# Redesigning a nanobody against a Streptomyces barstar domain

The target was a barstar (barnase inhibitor) domain-containing protein from Streptomyces.

Target sequence: MRTAQDGGGAVPRPLAAVLDGSTPAGVLTWPADRPVADALAAARDAGWSGAALDLEGALDKAEFMERCARALRLPQWFGRNWDALADCLTDLSWCPAEGGRLLVLTGWQGYASAVPEEWSVFEEVLADAVGYWRGTDTGLAVIMARGAARGGS

Starting nanobody sequence: ELQLVESGGGLVQAGGSLTVSCAASGRLSDFRILAWSRQAPGKERELVAGISRSGRIFYADTVKGRFTISRDNAKNTLYLQMNSLKPEDTAMYYCAASHSYDQPTLESYGYWGQGTQVTVSG

Co-folded model of the target and the binder:
Amino acid sequence: MRTAQDGGGAVPRPLAAVLDGSTPAGVLTWPADRPVADALAAARDAGWSGAALDLEGALDKAEFMERCARALRLPQWFGRNWDALADCLTDLSWCPAEGGRLLVLTGWQGYASAVPEEWSVFEEVLADAVGYWRGTDTGLAVIMARGAARGGS
Amino acid sequence: ELQLVESGGGLVQAGGSLTVSCAASGRLSDFRILAWSRQAPGKERELVAGISRSGRIFYADTVKGRFTISRDNAKNTLYLQMNSLKPEDTAMYYCAASHSYDQPTLESYGYWGQGTQVTVSG
């Protein structure tokens, strides 16, 4: 029996480098066999805020936007469209952070396959948000996890 | 303050090809969607094709397979290559730009050119 959970003692290098400031925040890789909870814990330990966006089973835009609203604690005025999401992702004043912010996406492949044109828009929104925060004192890091929300090490 | 200027319109025989261009005074890469629309005499303006900053493309059903939208960021120019032209494609063609991510109605485009006439004779 492999104790895959014990391999999480060290933070994988892409995230560790962002958290210690040696690499700018951005879209990061994450091992498929590591629980995403490890990433969120590492961010918390480094003084970053974290959010998990679980998209498992979300196959339309309405459900997608609802999950974004919950995961990011979006304000009640959130218009549930891409422009509104982009505005929220470049604001985030209701989620203050001293070190930076980590967003972990799980279960996203189903949505991406079901509505690929909408997924392309989301990728643009995320890339622009990452770019916006890179020009500030607090970065936005994004992990596009390929495993399920629950760890399967 | 952004100025969009179309060119390349003209008279072409049915079945022929034509490329129209849109030059901008500001950076086209600052906009999230660039588009071409058209208005035939007596008709409402309609979106024809659009391209996002990342290269995501849409076409109206009436032109899909015949028209190709493209952009050249180094030349700061938007293009529409029109092949297999039909008399029904006769219209004033307008370049437009939007800061919106959503693939919008005409009302979402805040910047417009003056247009270039394309006339397709049968």

All structures and binding outcomes described here were predicted by computer rather than measured.

## CDR2 and its neighbouring loops

In the first round, Arg53His was predicted to make a better binder than the starting nanobody. Arg53, in the CDR2 loop, had formed a salt bridge with the target's Asp128. Histidine replaced this with a hydrogen bond and lay against both Asp128 and the target's Glu124, suggesting that a compact polar ring suited this acidic helical surface. The binder's Arg56 also gained contact with the target's Ser120. This variant became the parent, the best design so far and the base for further mutations.

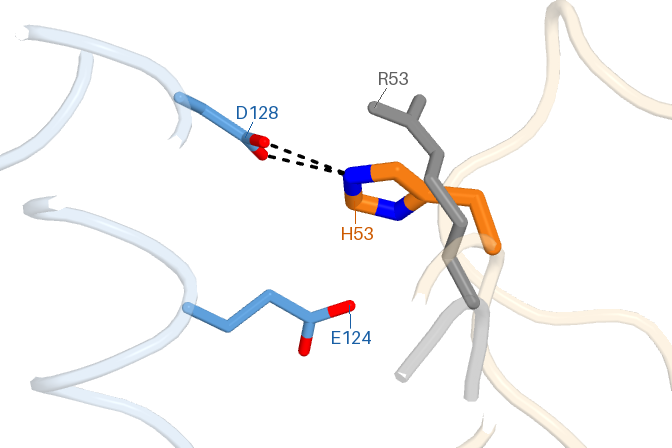
Arg53His beside the target's Glu124 and Asp128, with the old side chain in gray, the new one in orange and target residues in blue. Throughout, dashed lines are the polar contacts of just the one model drawn; the text goes by what most predictions agree on, which may be fewer bonds.

After Ser52Arg + Arg56Lys + Asp102Asn, the modelled nanobody held the target far more loosely than the parent did. In CDR2, Ser52 had hydrogen-bonded to the target's Glu124 and Arg56 had formed a salt bridge with it. Both links vanished: Arg52 rested on the target's Val121, Lys56 only grazed its Ser120, and the binder's His53 lost its contacts too. In CDR3, Asn102 gave up a salt bridge to the target's Lys61 but hydrogen-bonded to its Trp82 backbone and Asp83. Releasing Glu124 was a plausible cause, though no single mutation could be blamed.

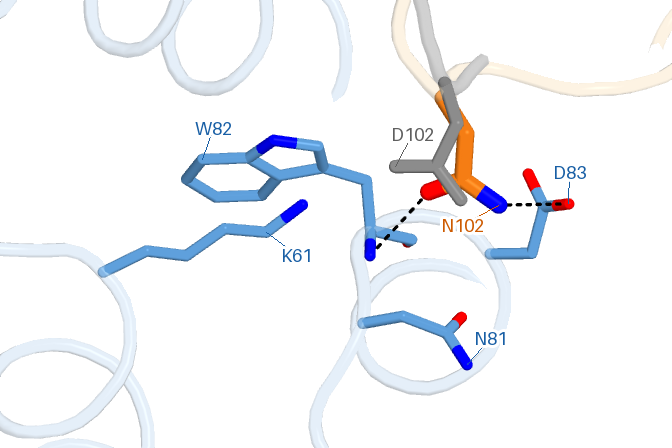
Asp102Asn with the target's Lys61, Asn81, Trp82 and Asp83.

The Arg32Lys variant outperformed the parent in predicted binding and was carried forward. In the parent, this CDR1 arginine only brushed the target's Asp128, and lysine did the same, while the binder's Arg56 lost contact with the target's Val121. The contacts did not explain the gain.

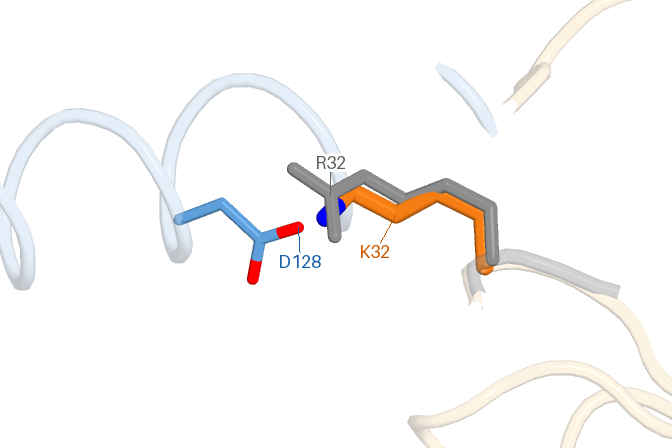
Arg32Lys near the target's Asp128.

## CDR3 against the target's helices

Introducing Tyr101Lys sharply lowered the predicted affinity. Tyrosine had nestled against the target's Ala86, Glu124, Val125 and Asp128, hydrogen-bonding to the last of these. Lysine kept the backbone hydrogen bond to the target's Asp83 and made a salt bridge with Asp128, but no longer packed against Glu124 or Asp128. A complementary charge apparently could not make up for the broad face of the ring.

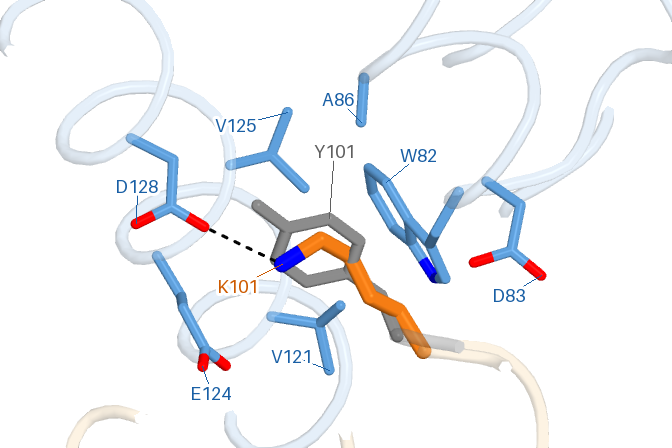
Tyr101Lys among target residues including Asp83, Ala86, Glu124, Val125 and Asp128.

Asp102Met left the parent as much the better predicted binder. Although it sat near the like charge of the target's Asp83, the aspartate had paired with the target's Lys61 and hydrogen-bonded to the backbone of Trp82 and Asp83. A methionine side chain is poorly suited to either job, which may explain the loss. The variant could not be placed reliably on the target, so its contacts were unknown.

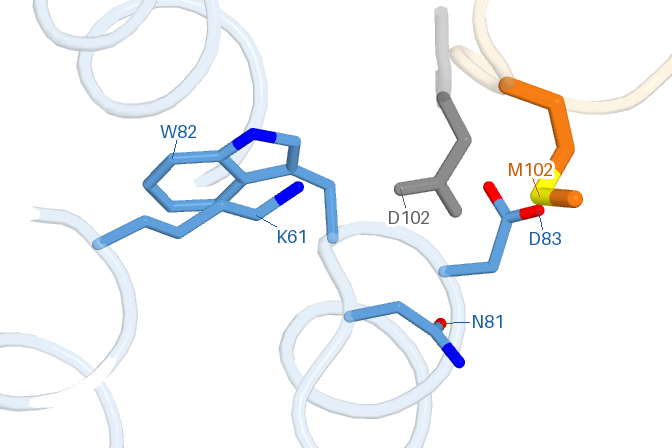
Asp102Met, overlaid on the parent's pose, with the target's Lys61, Asn81, Trp82 and Asp83.

After Ser100His, the nanobody was predicted to hold on about as tightly as the parent, and the mutation was not kept. Histidine preserved serine's hydrogen bond to the target's Asp83 and added packing against it. Next door, the binder's Asp102 lost its hydrogen bonds to the target's backbone but also escaped the nearby charge of Asp83. These gains and losses may have cancelled out.

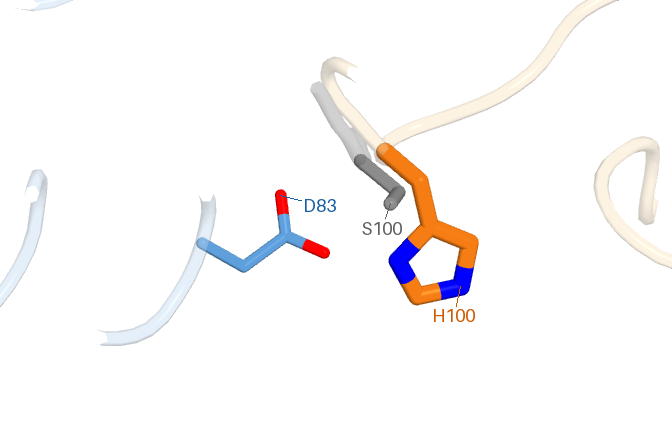
Ser100His beside the target's Asp83.

The Tyr101Asn variant fell far short of the parent in computed binding. Asparagine touched the target's Trp82 and Val125 and added a hydrogen bond to Asp83, but gave up tyrosine's contacts with Ala86, Glu124 and Asp128. It was probably too short to span the site.

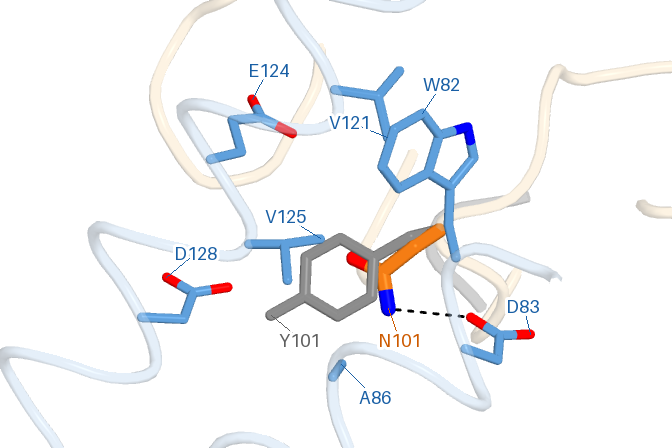
Tyr101Asn with target residues including Trp82, Asp83, Val125 and Asp128.

## Around the target's Glu124 and Asp128

Introducing His53Leu lowered the expected affinity. Where histidine had lain against the target's Glu124 and Asp128 and hydrogen-bonded to the latter, leucine made no lasting contact. A hydrocarbon side chain of similar size seemingly had little to offer these carboxylates.

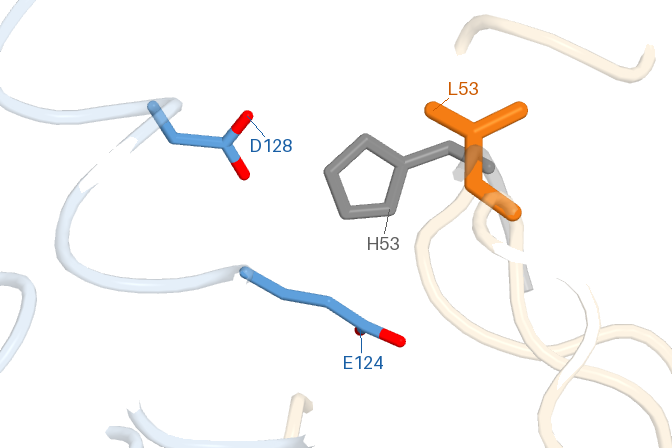
His53Leu near the target's Glu124 and Asp128.

With His53Ala, the parent again remained the better predicted binder. Alanine lost the same contacts, and the binder's Tyr101 traded packing against the target's Asp128 for Val121. Together with the arginine and leucine results, this suggested that position 53 benefited from combining close packing with a polar bond.

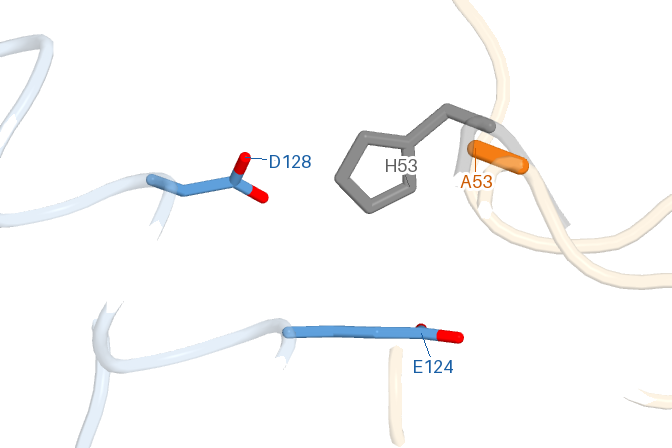
His53Ala near the target's Glu124 and Asp128.

After Arg56Asn, the modelled grip was far looser than the parent's. Arginine had leaned on the target's Ser120 and formed a salt bridge with Glu124, whereas the shorter, neutral asparagine hydrogen-bonded to the backbone of the target's Glu117. The binder's His53 also let go of Asp128, and its Ser54 lost a hydrogen bond to Glu124. Arg56 thus appeared to help seat the whole loop.

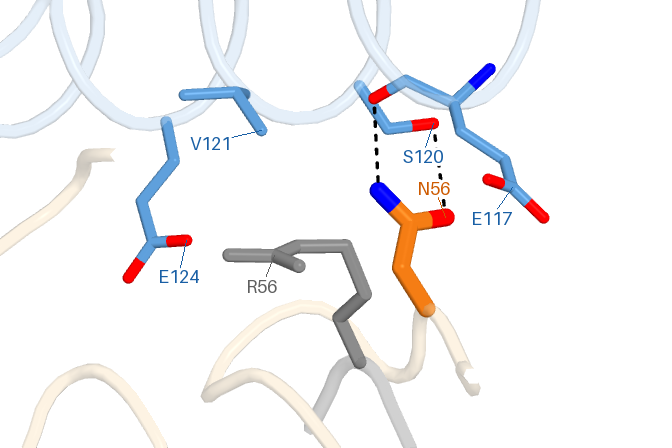
Arg56Asn with the target's Glu117, Ser120, Val121 and Glu124.

## Across the binding loops

The Ser52Tyr + Ser100Gly + Asp102Met variant underperformed the parent by a wide margin in predicted binding. It removed the serine hydroxyls that had bonded to the target's Glu124 and Asp83, along with the carboxylate that had paired with its Lys61. No dependable bound arrangement emerged. Asp102Met had already caused a large predicted loss alone, so this round said little about the other mutations.

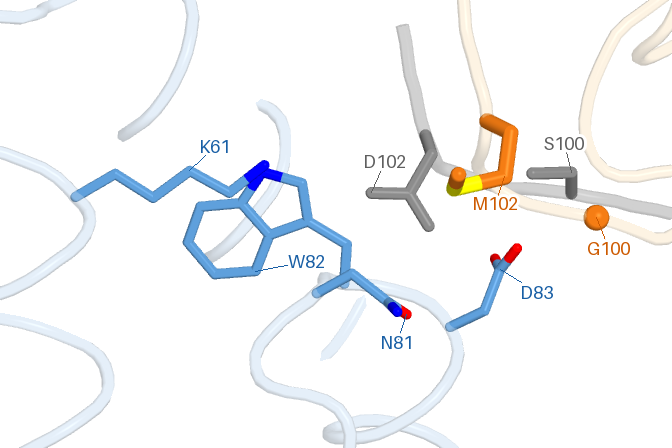
Asp102Met + Ser100Gly, overlaid on the parent's pose, with the target's Lys61, Asn81, Trp82 and Asp83.

Introducing Tyr101Trp greatly reduced the computed affinity. Tryptophan still packed widely, against the target's Trp82, Asp83, Glu124, Val125 and Asp128, but lacked tyrosine's contact with Ala86 and its hydrogen bond to Asp128. The binder's His53 also lost its hold on Glu124 and Asp128, hinting that the larger ring disturbed the fit of CDR2.

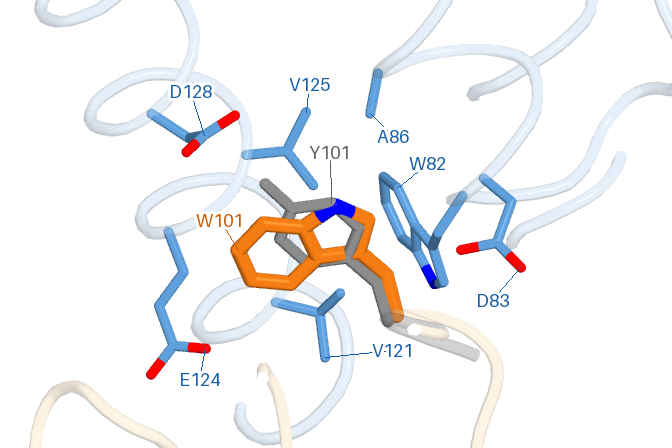
Tyr101Trp among target residues including Trp82, Ala86, Glu124 and Asp128.

With Ser54Gly + Gln103Met + Pro104Asp, the nanobody was predicted to outperform the parent, and all three mutations were carried forward. Gly54 hydrogen-bonded to the target's Glu124 through its backbone, replacing serine's bond and packing. In CDR3, Gln103 had only skimmed the target's Glu118, and Met103 made no persistent contact, nor did either residue at position 104.

Elsewhere, the binder's Tyr101 gained packing against the target's Trp82 and Asp83 while losing it against Asp128, and the binder's Arg56 regained the target's Val121. The binder's Asp102 lost its salt bridge to Lys61 and its hydrogen bond to the Trp82 backbone. Adding a glycine and removing a proline may have let the loops settle differently, but no mutation was tested separately.

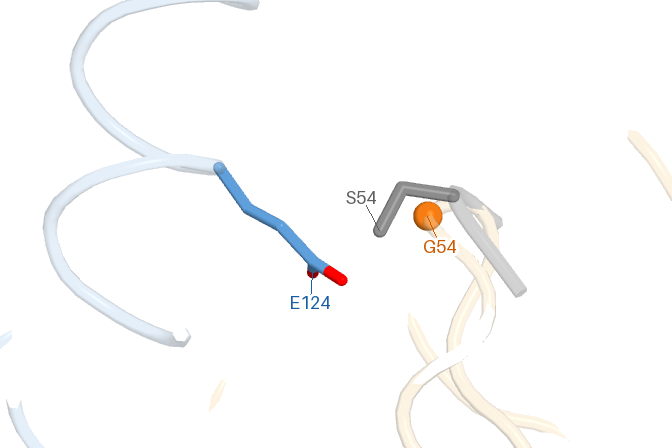
Ser54Gly beside the target's Glu124.

After Tyr101Met, the nanobody was predicted to bind far more loosely than its new parent. Methionine kept the backbone hydrogen bond to the target's Asp83 and packed against Glu124. It lost tyrosine's packing with Trp82, Asp83, Ala86, Val121 and Val125, as well as the hydrogen bond to Asp128. A flexible hydrophobic chain seemed a poor substitute for a rigid ring with a polar tip.

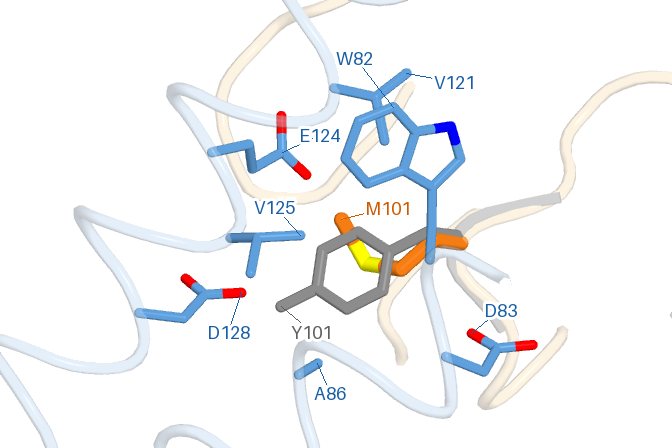
Tyr101Met with the target's Trp82, Asp83, Ala86, Val121, Glu124, Val125 and Asp128.

The Ile33Val variant roughly matched the parent in predicted binding and was not adopted. Neither side chain at this CDR1 position stayed in contact with the target, which probably explains why the small trim mattered little.

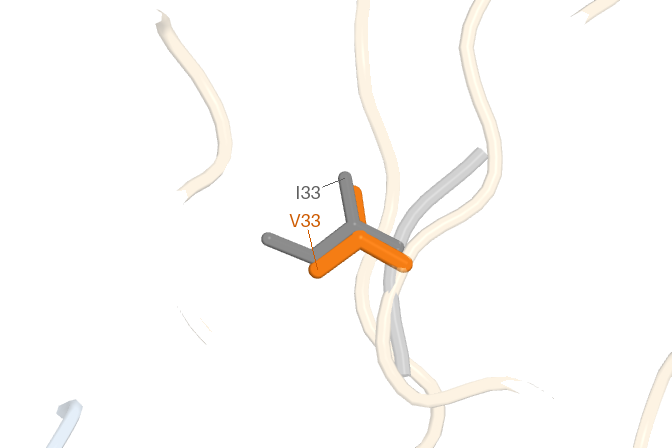
Ile33Val, with no target residue close enough to be drawn.

## The whole interface

The best design carried Arg32Lys + Arg53His + Ser54Gly + Gln103Met + Pro104Asp. It was predicted to bind far better than the starting nanobody, and its interface was modelled with confidence.

Final nanobody sequence: ELQLVESGGGLVQAGGSLTVSCAASGRLSDFKILAWSRQAPGKERELVAGISHGGRIFYADTVKGRFTISRDNAKNTLYLQMNSLKPEDTAMYYCAASHSYDMDTLESYGYWGQGTQVTVSG

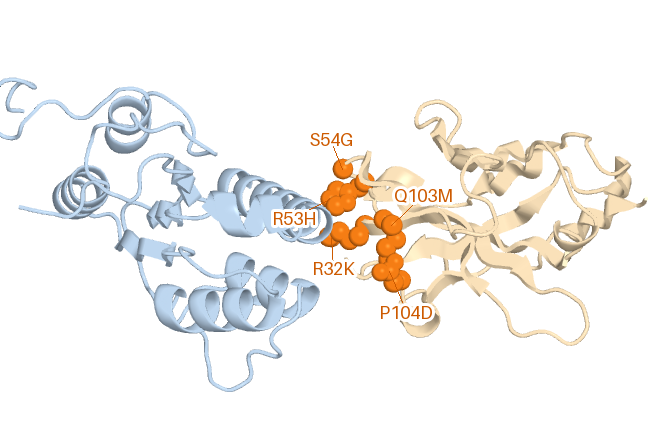
The final complex, with the target in pale blue, the binder in pale orange and the side chains that differ from the start as orange spheres.

The predictions favored a binder built around tyrosine at position 101, reaching from the target's Trp82, Asp83 and Ala86 across to Val121, Glu124 and Val125, with a hydrogen bond to Asp128. The charged, shorter, bulkier and more flexible replacements all fared far worse.

In CDR2, they favored surrounding the target's Glu124 with hydrogen-bond donors: a small serine at 52, the backbone at 54 and a long, positive arginine at 56. At 53, histidine's polar ring was preferred to arginine, leucine or alanine. In CDR3, position 100 accepted either serine or histidine as a partner for the target's Asp83. Methionine at 102 was disfavored, although Asp102 was no longer among the main contacts in the final design.

The changes to avoid, according to these predictions, were those that replaced Tyr101 or pulled CDR2 away from the target's Glu124 and Asp128. Acidic as this site was, positive charge alone was not enough: at both 53 and 101, a ring that packed closely and hydrogen-bonded to Asp128 was favored over a side chain that formed a salt bridge with it.